# A nanobody against a phage helix-turn-helix protein

The surface covered by this nanobody had two neighbouring parts: a helical face bearing arginines, serines and a glutamate, and a stretch of strands and loops displaying histidine, proline, isoleucine and tryptophan. It belonged to a helix-turn-helix DNA binding domain protein from an unclassified Caudoviricetes phage, and the sequence used may be one domain of that protein.

Target sequence: MAKRQDVIDFINHCCVLQSDASTPMPEFRAKCQAFARQRGHNAPTGRLISRVLSEEYGVHPAGLRYEWSYIGIRFGVGFLDVRDPEPLDG

Starting nanobody: QVQLVESGGGLVQAGGSLRLSCAASGSIFSFDYMGWYRQAPGKQRDFLAVIDIRGSGQYADSVKGRFTISRDNAKNTAYLQMNSLKVEDTAVYYCAAFRNGDPSMAYWGQGTQVTVSS

Predicted structure:
Amino acid sequence: MAKRQDVIDFINHCCVLQSDASTPMPEFRAKCQAFARQRGHNAPTGRLISRVLSEEYGVHPAGLRYEWSYIGIRFGVGFLDVRDPEPLDG
Amino acid sequence: QVQLVESGGGLVQAGGSLRLSCAASGSIFSFDYMGWYRQAPGKQRDFLAVIDIRGSGQYADSVKGRFTISRDNAKNTAYLQMNSLKVEDTAVYYCAAFRNGDPSMAYWGQGTQVTVSS
């Protein structure tokens, strides 16, 4: 089972830790799950995604204004965007 | 019947300190996350700090270096140490606690008033 490692790999390859950034939880979870599926693996649960973020990266969920978000993380851009242009789910 | 009760609010001069507590009663388990928020009059509720069950804290940039979140899992209690208080810190402070899998099941306290005078 590669579910925990898929979350770690998604963060390391596709995300940027940035203290003033935040990412809505549904969007983060969906893209992480799509990443795992593109590798041919079963998708990690939302709970596992949050646990890996907290334990390995110190990134926690919190309520921001109108939505729950992961604080201090965003998706990568140009120089850190190592993802292929293909969609994450397929 | 889980209840969160905040305490430690009050009136304090700018530059001063306060320590807020949030005690959870009626729960037989520790929450995955406990956090602090505040709402000033006429403004939306803002995130301040969150702490996971292991004690790892994370902060909004606006309070980094001045506020410290901590928790005591045996007492099911979270704390917010607030130093170098400013007039703009005046607000009602709320505690929230939740399990990671379902933030819609968050429990909220009733709030405690913090007033910072110049």

All structures and outcomes here were predicted by a model, and none came from experiment. Residues are numbered sequentially along each chain, without an antibody numbering scheme.

At the start, the binder's CDR2 loop gathered around target His60, and Tyr33 of CDR1 lay against target Ser54, His60 and Pro61. CDR3 reached target Met25, Arg47, Ser50 and Trp68, while framework residues covered the strands. Each design made one change to the baseline, meaning the best design up to that point.

## CDR2 beside target His60 and Glu55

The first change was Q58K. Binder Gln58 had rested against target His60 and Ile71 and hydrogen-bonded to the backbone of both. Predicted binding was much weaker, and the nanobody could not be placed reliably. A glutamine amide can both donate and accept hydrogen bonds, whereas lysine only donates, so lysine was probably a poor match for this exposed backbone.

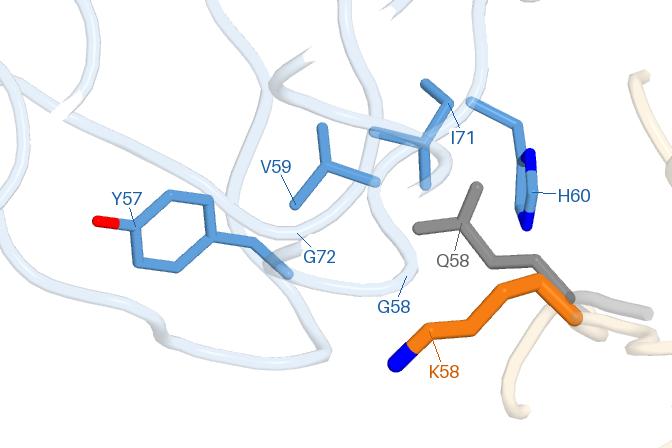
Q58K is shown near target His60 and Ile71, with the old side chain in gray, the new one in orange and target residues in blue. Only one of the repeated predictions is pictured each time, with dashes for its possible hydrogen bonds; only those that persist from model to model count as bonds in the text.

R54G removed the binder side chain that lay against target Glu55. This design was far inferior by the score and had no dependable bound arrangement. Glycine leaves nothing to meet the helix and makes a loop more flexible, and either effect may have contributed.

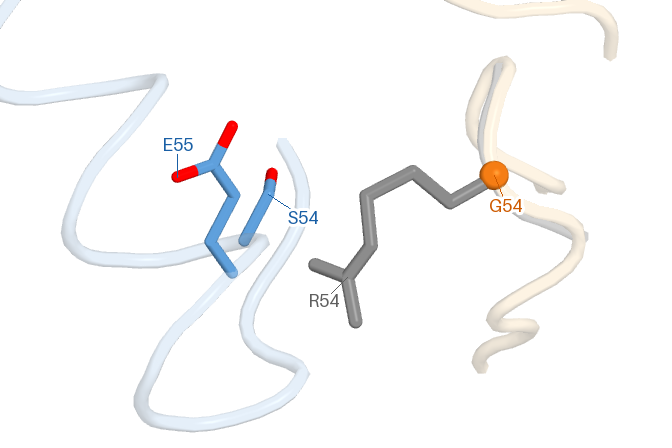
R54G is overlaid on the earlier design's pose, beside target Ser54 and Glu55.

R54V replaced the same arginine, the neighbour of target Glu55, with valine. Predicted binding was greatly reduced, and the placement was again uncertain. A short, branched hydrocarbon may have suited neither the loop nor the polar surface opposite it. The starting nanobody remained the baseline.

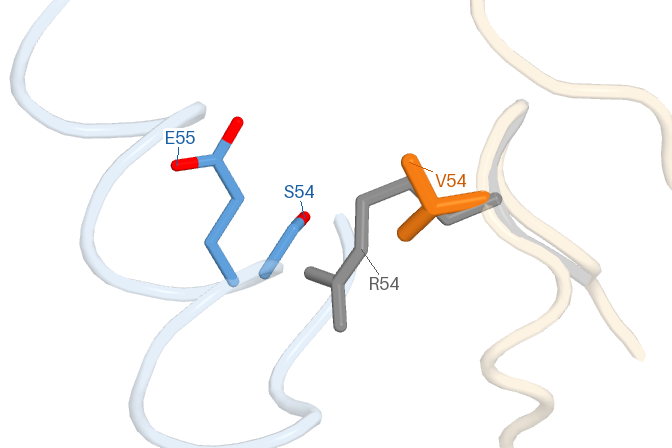
R54V is superimposed on the earlier pose, with target Ser54 and Glu55.

## CDR3 at the helical face

N100D changed binder Asn100, which had touched target Arg47 and Ser50, with hydrogen bonds to the backbone of the first and to the second. Predicted binding was stronger, and this design became the baseline. Asp100 kept the bond to target Ser50 and formed a salt bridge with target Arg29, although the Arg47 contacts disappeared, as did a hydrogen bond from binder Gln44 to target Arg65. Aspartate is almost the same shape as asparagine, so the likely gain was a negative charge among the target's arginines.

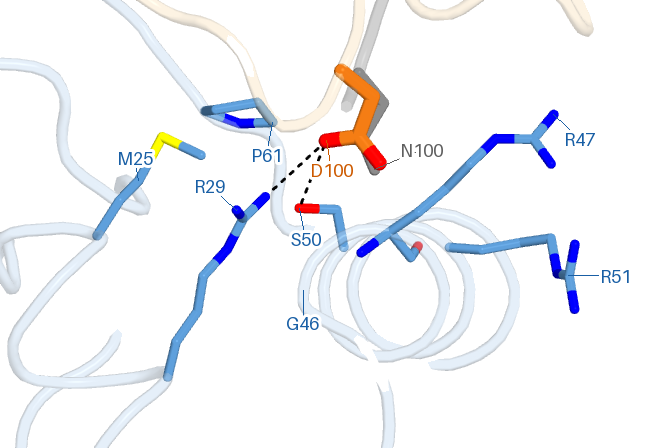
N100D is shown among target Arg29, Arg47, Ser50 and Arg51.

## CDR2 along the target's loop and helix

Q58K was then made on the Asp100 baseline, where binder Gln58 still bonded to the backbone of target His60 and Ile71. Predicted binding was reduced. Lysine retained only the packing against Ile71, and hydrogen bonds from binder Asp61 to target Ser19 and from binder Asp100 to target Ser50 were also lost. The missing backbone bonds supported the idea that the amide mattered.

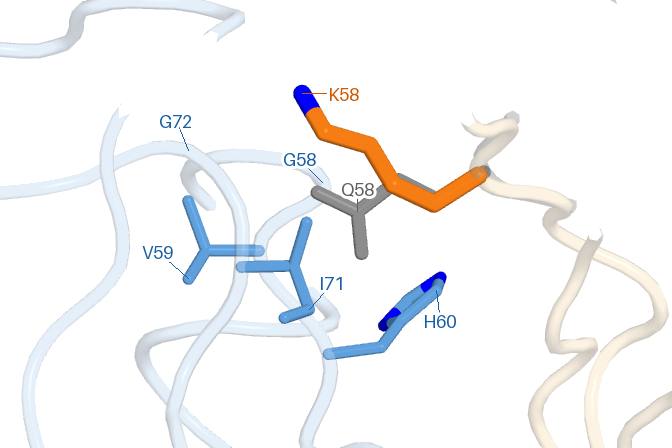
Q58K is shown beside target Val59, His60 and Ile71.

Q58I put a hydrophobic side chain in place of that glutamine and its bonds to target His60 and Ile71. The design was far inferior by the score, with no trustworthy model of the complex. An isoleucine side chain cannot hydrogen-bond, and it would probably have left those target backbone groups without a partner.

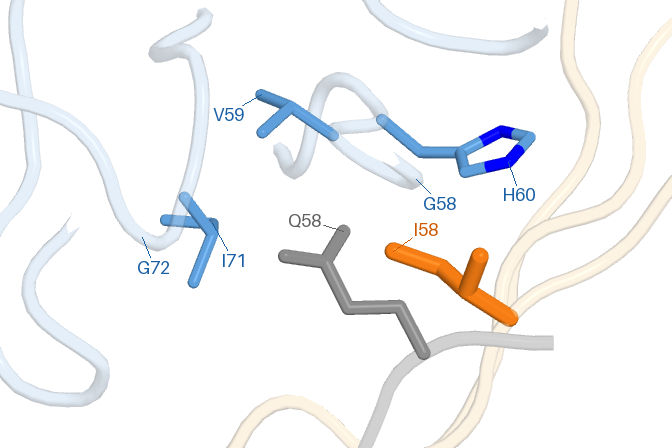
Q58I appears with target His60, Ile71 and Gly72.

G57L added a side chain at binder Gly57, which had only grazed target His60. Predicted binding became much weaker. Leucine made just glancing contact with target Gly58 and His60, but its neighbours rearranged. Binder Asp52 left target His60 and bonded to target Ser54, which lost its bond to binder Tyr33. Binder Arg54 moved from target Glu55 to the similarly charged target Arg51. Glycine may have allowed a loop shape that leucine could not maintain.

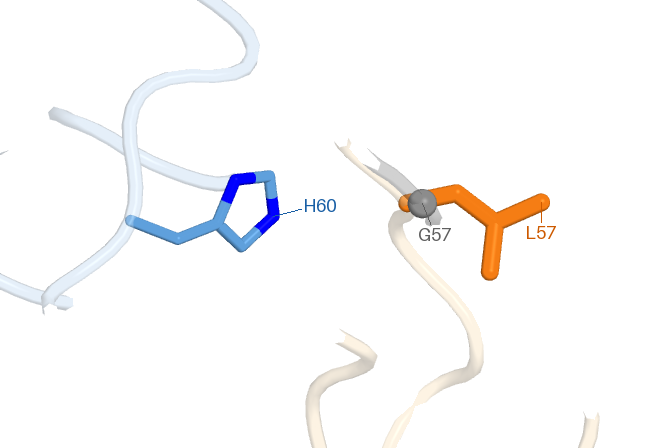
G57L is shown next to target His60.

R54W introduced a large aromatic ring where binder Arg54 had touched target Glu55 and, in this baseline, bonded to the backbone of target Ser54. Predicted binding was sharply reduced, and no reliable placement emerged. The rigid indole was perhaps too bulky or too hydrophobic for this polar site.

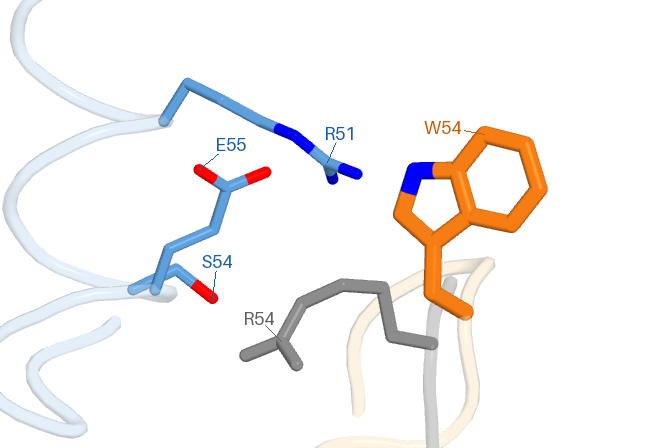
R54W is laid over the earlier pose, near target Arg51, Ser54 and Glu55.

## CDR1 and CDR3 around target Pro61 and the helices

F98L exchanged an aromatic side chain for a smaller aliphatic one at binder Phe98, which had sat against target Pro61 and Trp68. Predicted binding was improved, and the baseline now carried N100D+F98L. Leu98 kept both partners. Binder Tyr33 gained packing against target Ser54 and a hydrogen bond to the backbone of target Ser50, and the backbone of binder Gly101 bonded to target Arg29. Binder Asp100 gave up target Arg29 and Ser50 and paired with target Arg47. The smaller side chain probably let the surrounding loops settle more favorably against the helices.

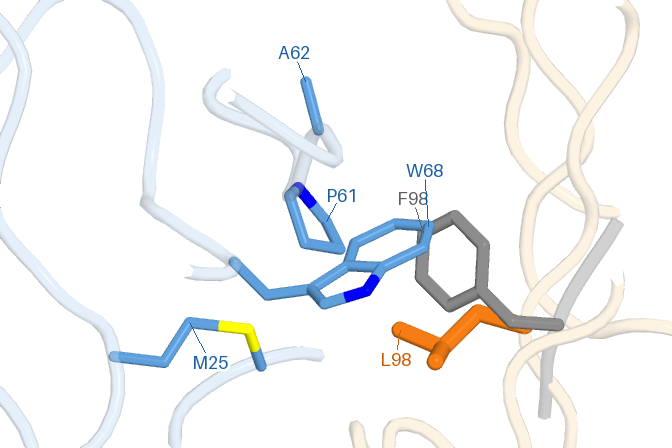
F98L is shown with target Met25, Pro61 and Trp68.

Y33S shortened binder Tyr33, which had lain against target Ser54, His60 and Pro61 while hydrogen-bonding to Ser54 and the Ser50 backbone. By the score, the design was far inferior. Serine scarcely reached target Pro61, the nanobody shifted, and binder Asp61 lost its bond to target Ser19. A hydroxyl was apparently of little use without the ring that positioned it and filled the space.

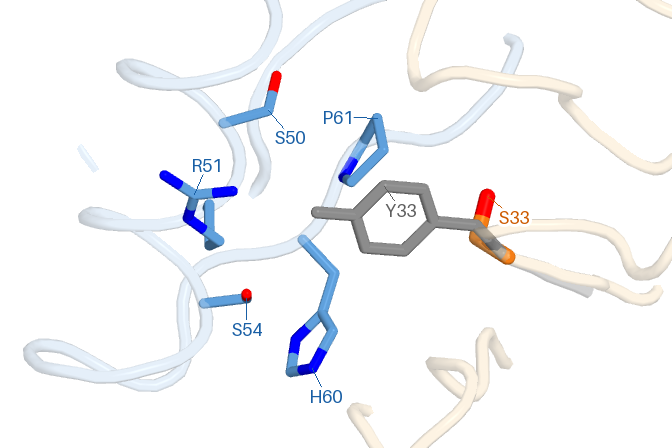
Y33S is shown among target Ser50, Ser54, His60 and Pro61.

S104P placed proline in CDR3 at binder Ser104, which had no consistent partner on the target. Predicted binding was essentially unchanged, so the baseline kept serine. Proline only brushed target Met25 and Arg29. Binder Asp32 gained a salt bridge to target Arg47, and binder Gln44 and Gln58 gained hydrogen bonds to target Arg65 and His60, respectively. However, binder Pro103 came away from target Met25 and Trp68, and binder Tyr33 lost its packing against target Ser54. These gains and losses may have cancelled.

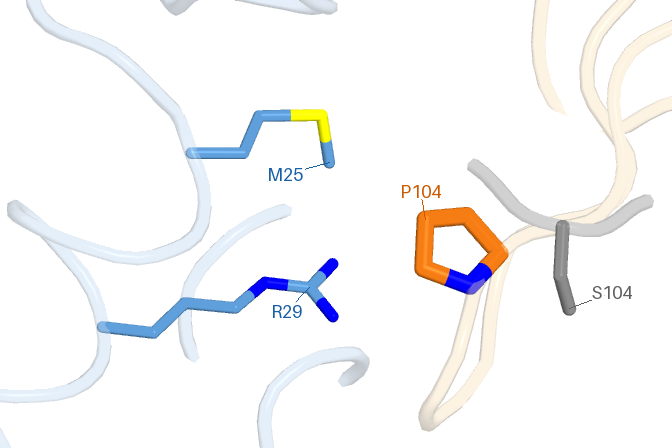
S104P is shown near target Met25 and Arg29, with the old binder overlaid on the new pose.

Y33L substituted leucine for the tyrosine that spanned target Ser50, Ser54, His60 and Pro61. Predicted binding was much weaker, and the complex could not be modelled with confidence. Taken with the serine result, this suggested that the site needed tyrosine's combination of reach, flat surface and polar tip.

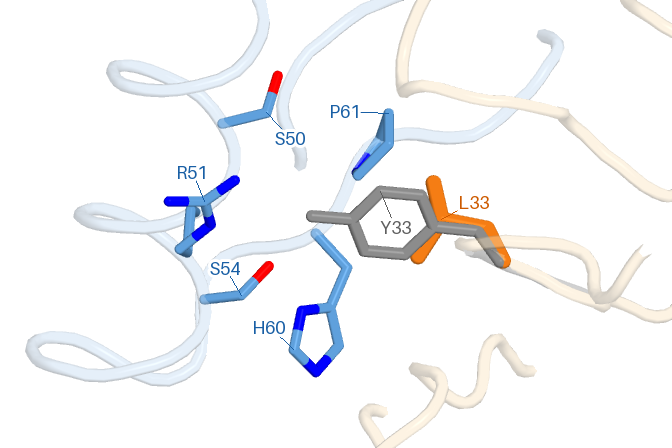
Y33L is superimposed on the earlier pose, with target Ser50, Ser54, His60 and Pro61.

D100Y replaced binder Asp100, the salt-bridge partner of target Arg47, with tyrosine. There was a large reduction in predicted binding, and the bound position was uncertain. The change removed a charge and added bulk at once. Since neutral asparagine had supported a defined interface at the start, size was probably part of the problem.

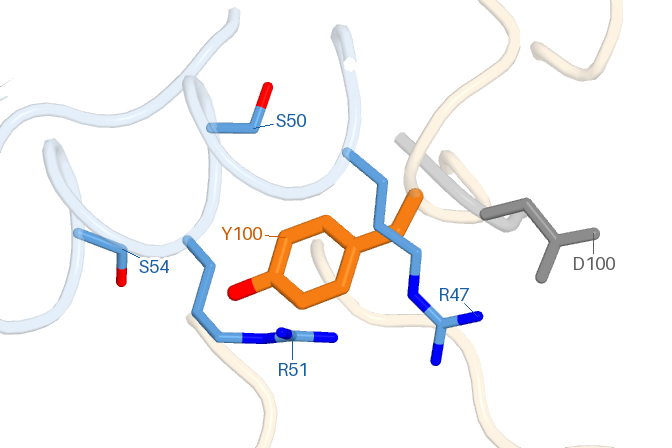
D100Y appears beside target Arg47, Ser50, Arg51 and Ser54.

L98M put a longer, more flexible side chain at binder Leu98, which had contacted target Pro61 and Trp68. This left predicted binding about the same, and leucine stayed in the baseline. Methionine kept both contacts and also reached target Met25. The patch seemed to accept either aliphatic residue, with no evident benefit from the extra contact.

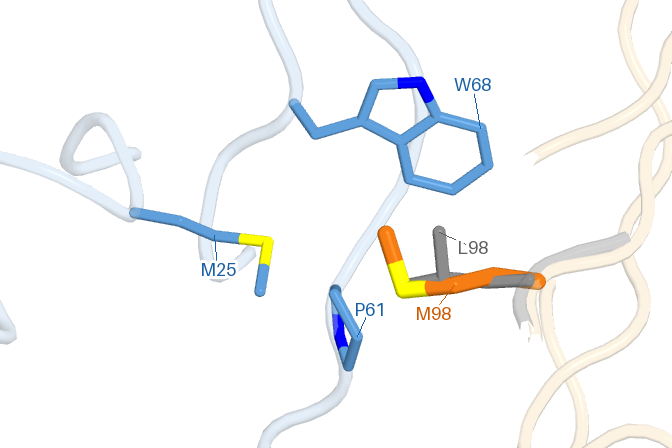
L98M is shown against target Met25, Pro61 and Trp68.

## CDR2 facing target Glu55, His60 and Pro61

R54Q removed the charge from binder Arg54, which still lay against target Glu55. Predicted binding was effectively unchanged, and the change was not carried forward. Glutamine had no persistent target contact. Elsewhere, binder Gln44 bonded to target Arg65, binder Arg45 bonded to the backbone of target Gly63, and binder Asp100 packed against target Arg47. Neither the positive charge nor the Glu55 contact therefore appeared essential, at least on this baseline. Arginine and glutamine are both long, flexible and polar, which may be what set them apart from glycine, valine and tryptophan, but the contacts alone did not explain the difference.

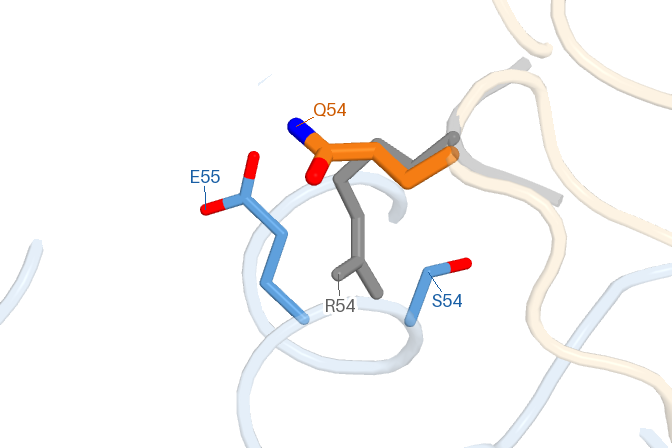
R54Q is shown with target Ser54 and Glu55.

V50T swapped a methyl group for a hydroxyl at binder Val50, which had rested on target His60. The design was level with the baseline by the score, and valine was retained. Threonine preserved the packing and added a hydrogen bond to the backbone of target Pro61. That bond may only have repaid the cost of taking a polar group out of water.

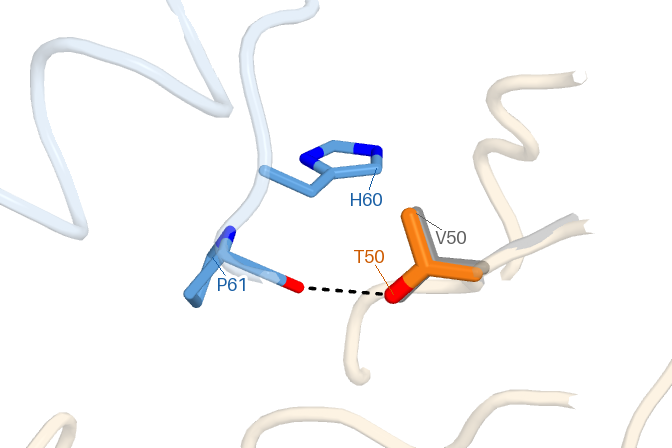
V50T is shown beside target His60 and Pro61.

V50N put an amide in place of the same valine next to target His60. Predicted binding was again about unchanged, and the baseline stood. Asparagine also touched target His60 and bonded to the Pro61 backbone, consistent with a similar trade between a new hydrogen bond and lost hydration.

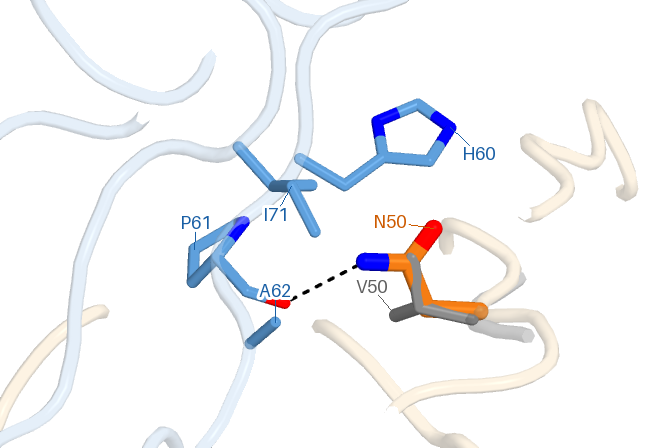
V50N appears with target His60, Pro61, Ala62 and Ile71.

## The whole interface

The best design overall was N100D+F98L. It was superior to the starting nanobody by the score, and its interface was predicted with confidence.

Final nanobody: QVQLVESGGGLVQAGGSLRLSCAASGSIFSFDYMGWYRQAPGKQRDFLAVIDIRGSGQYADSVKGRFTISRDNAKNTAYLQMNSLKVEDTAVYYCAALRDGDPSMAYWGQGTQVTVSS

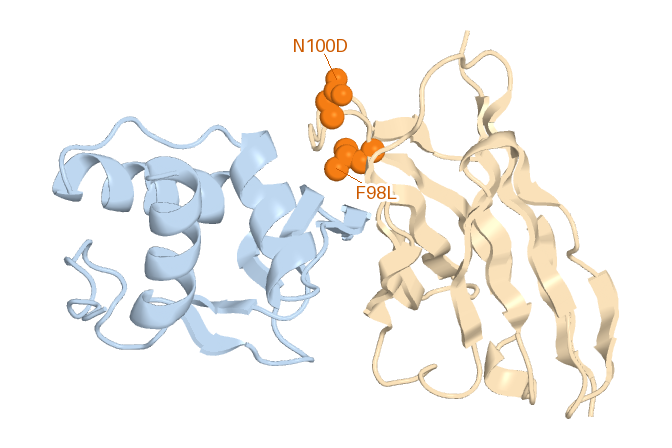
The final complex is shown with the target in pale blue, the binder in pale orange and the changed side chains, Leu98 and Asp100, as orange spheres.

The predictions favored a binder that held the region around target His60 and Pro61 with two particular side chains: tyrosine at binder position 33, for ring packing and hydrogen bonds to the helix, and glutamine at 58, for bonds to the target backbone. In CDR3, they favored a small acidic residue at 100, facing target Arg29 and Arg47, and leucine or methionine at 98, against target Pro61 and Trp68. Binder Tyr37, Phe47 and Trp108 covered the target's strands, although their importance went untested.

There was latitude at binder position 50, where valine, threonine and asparagine were comparable, and at 104, which accepted proline. Position 54 did best with a long, flexible, polar residue, and 57 with its original glycine. The changes to avoid were those that removed the tyrosine at 33 or the amide at 58, added bulk at 57 or 100, or placed glycine or a hydrophobic side chain at 54.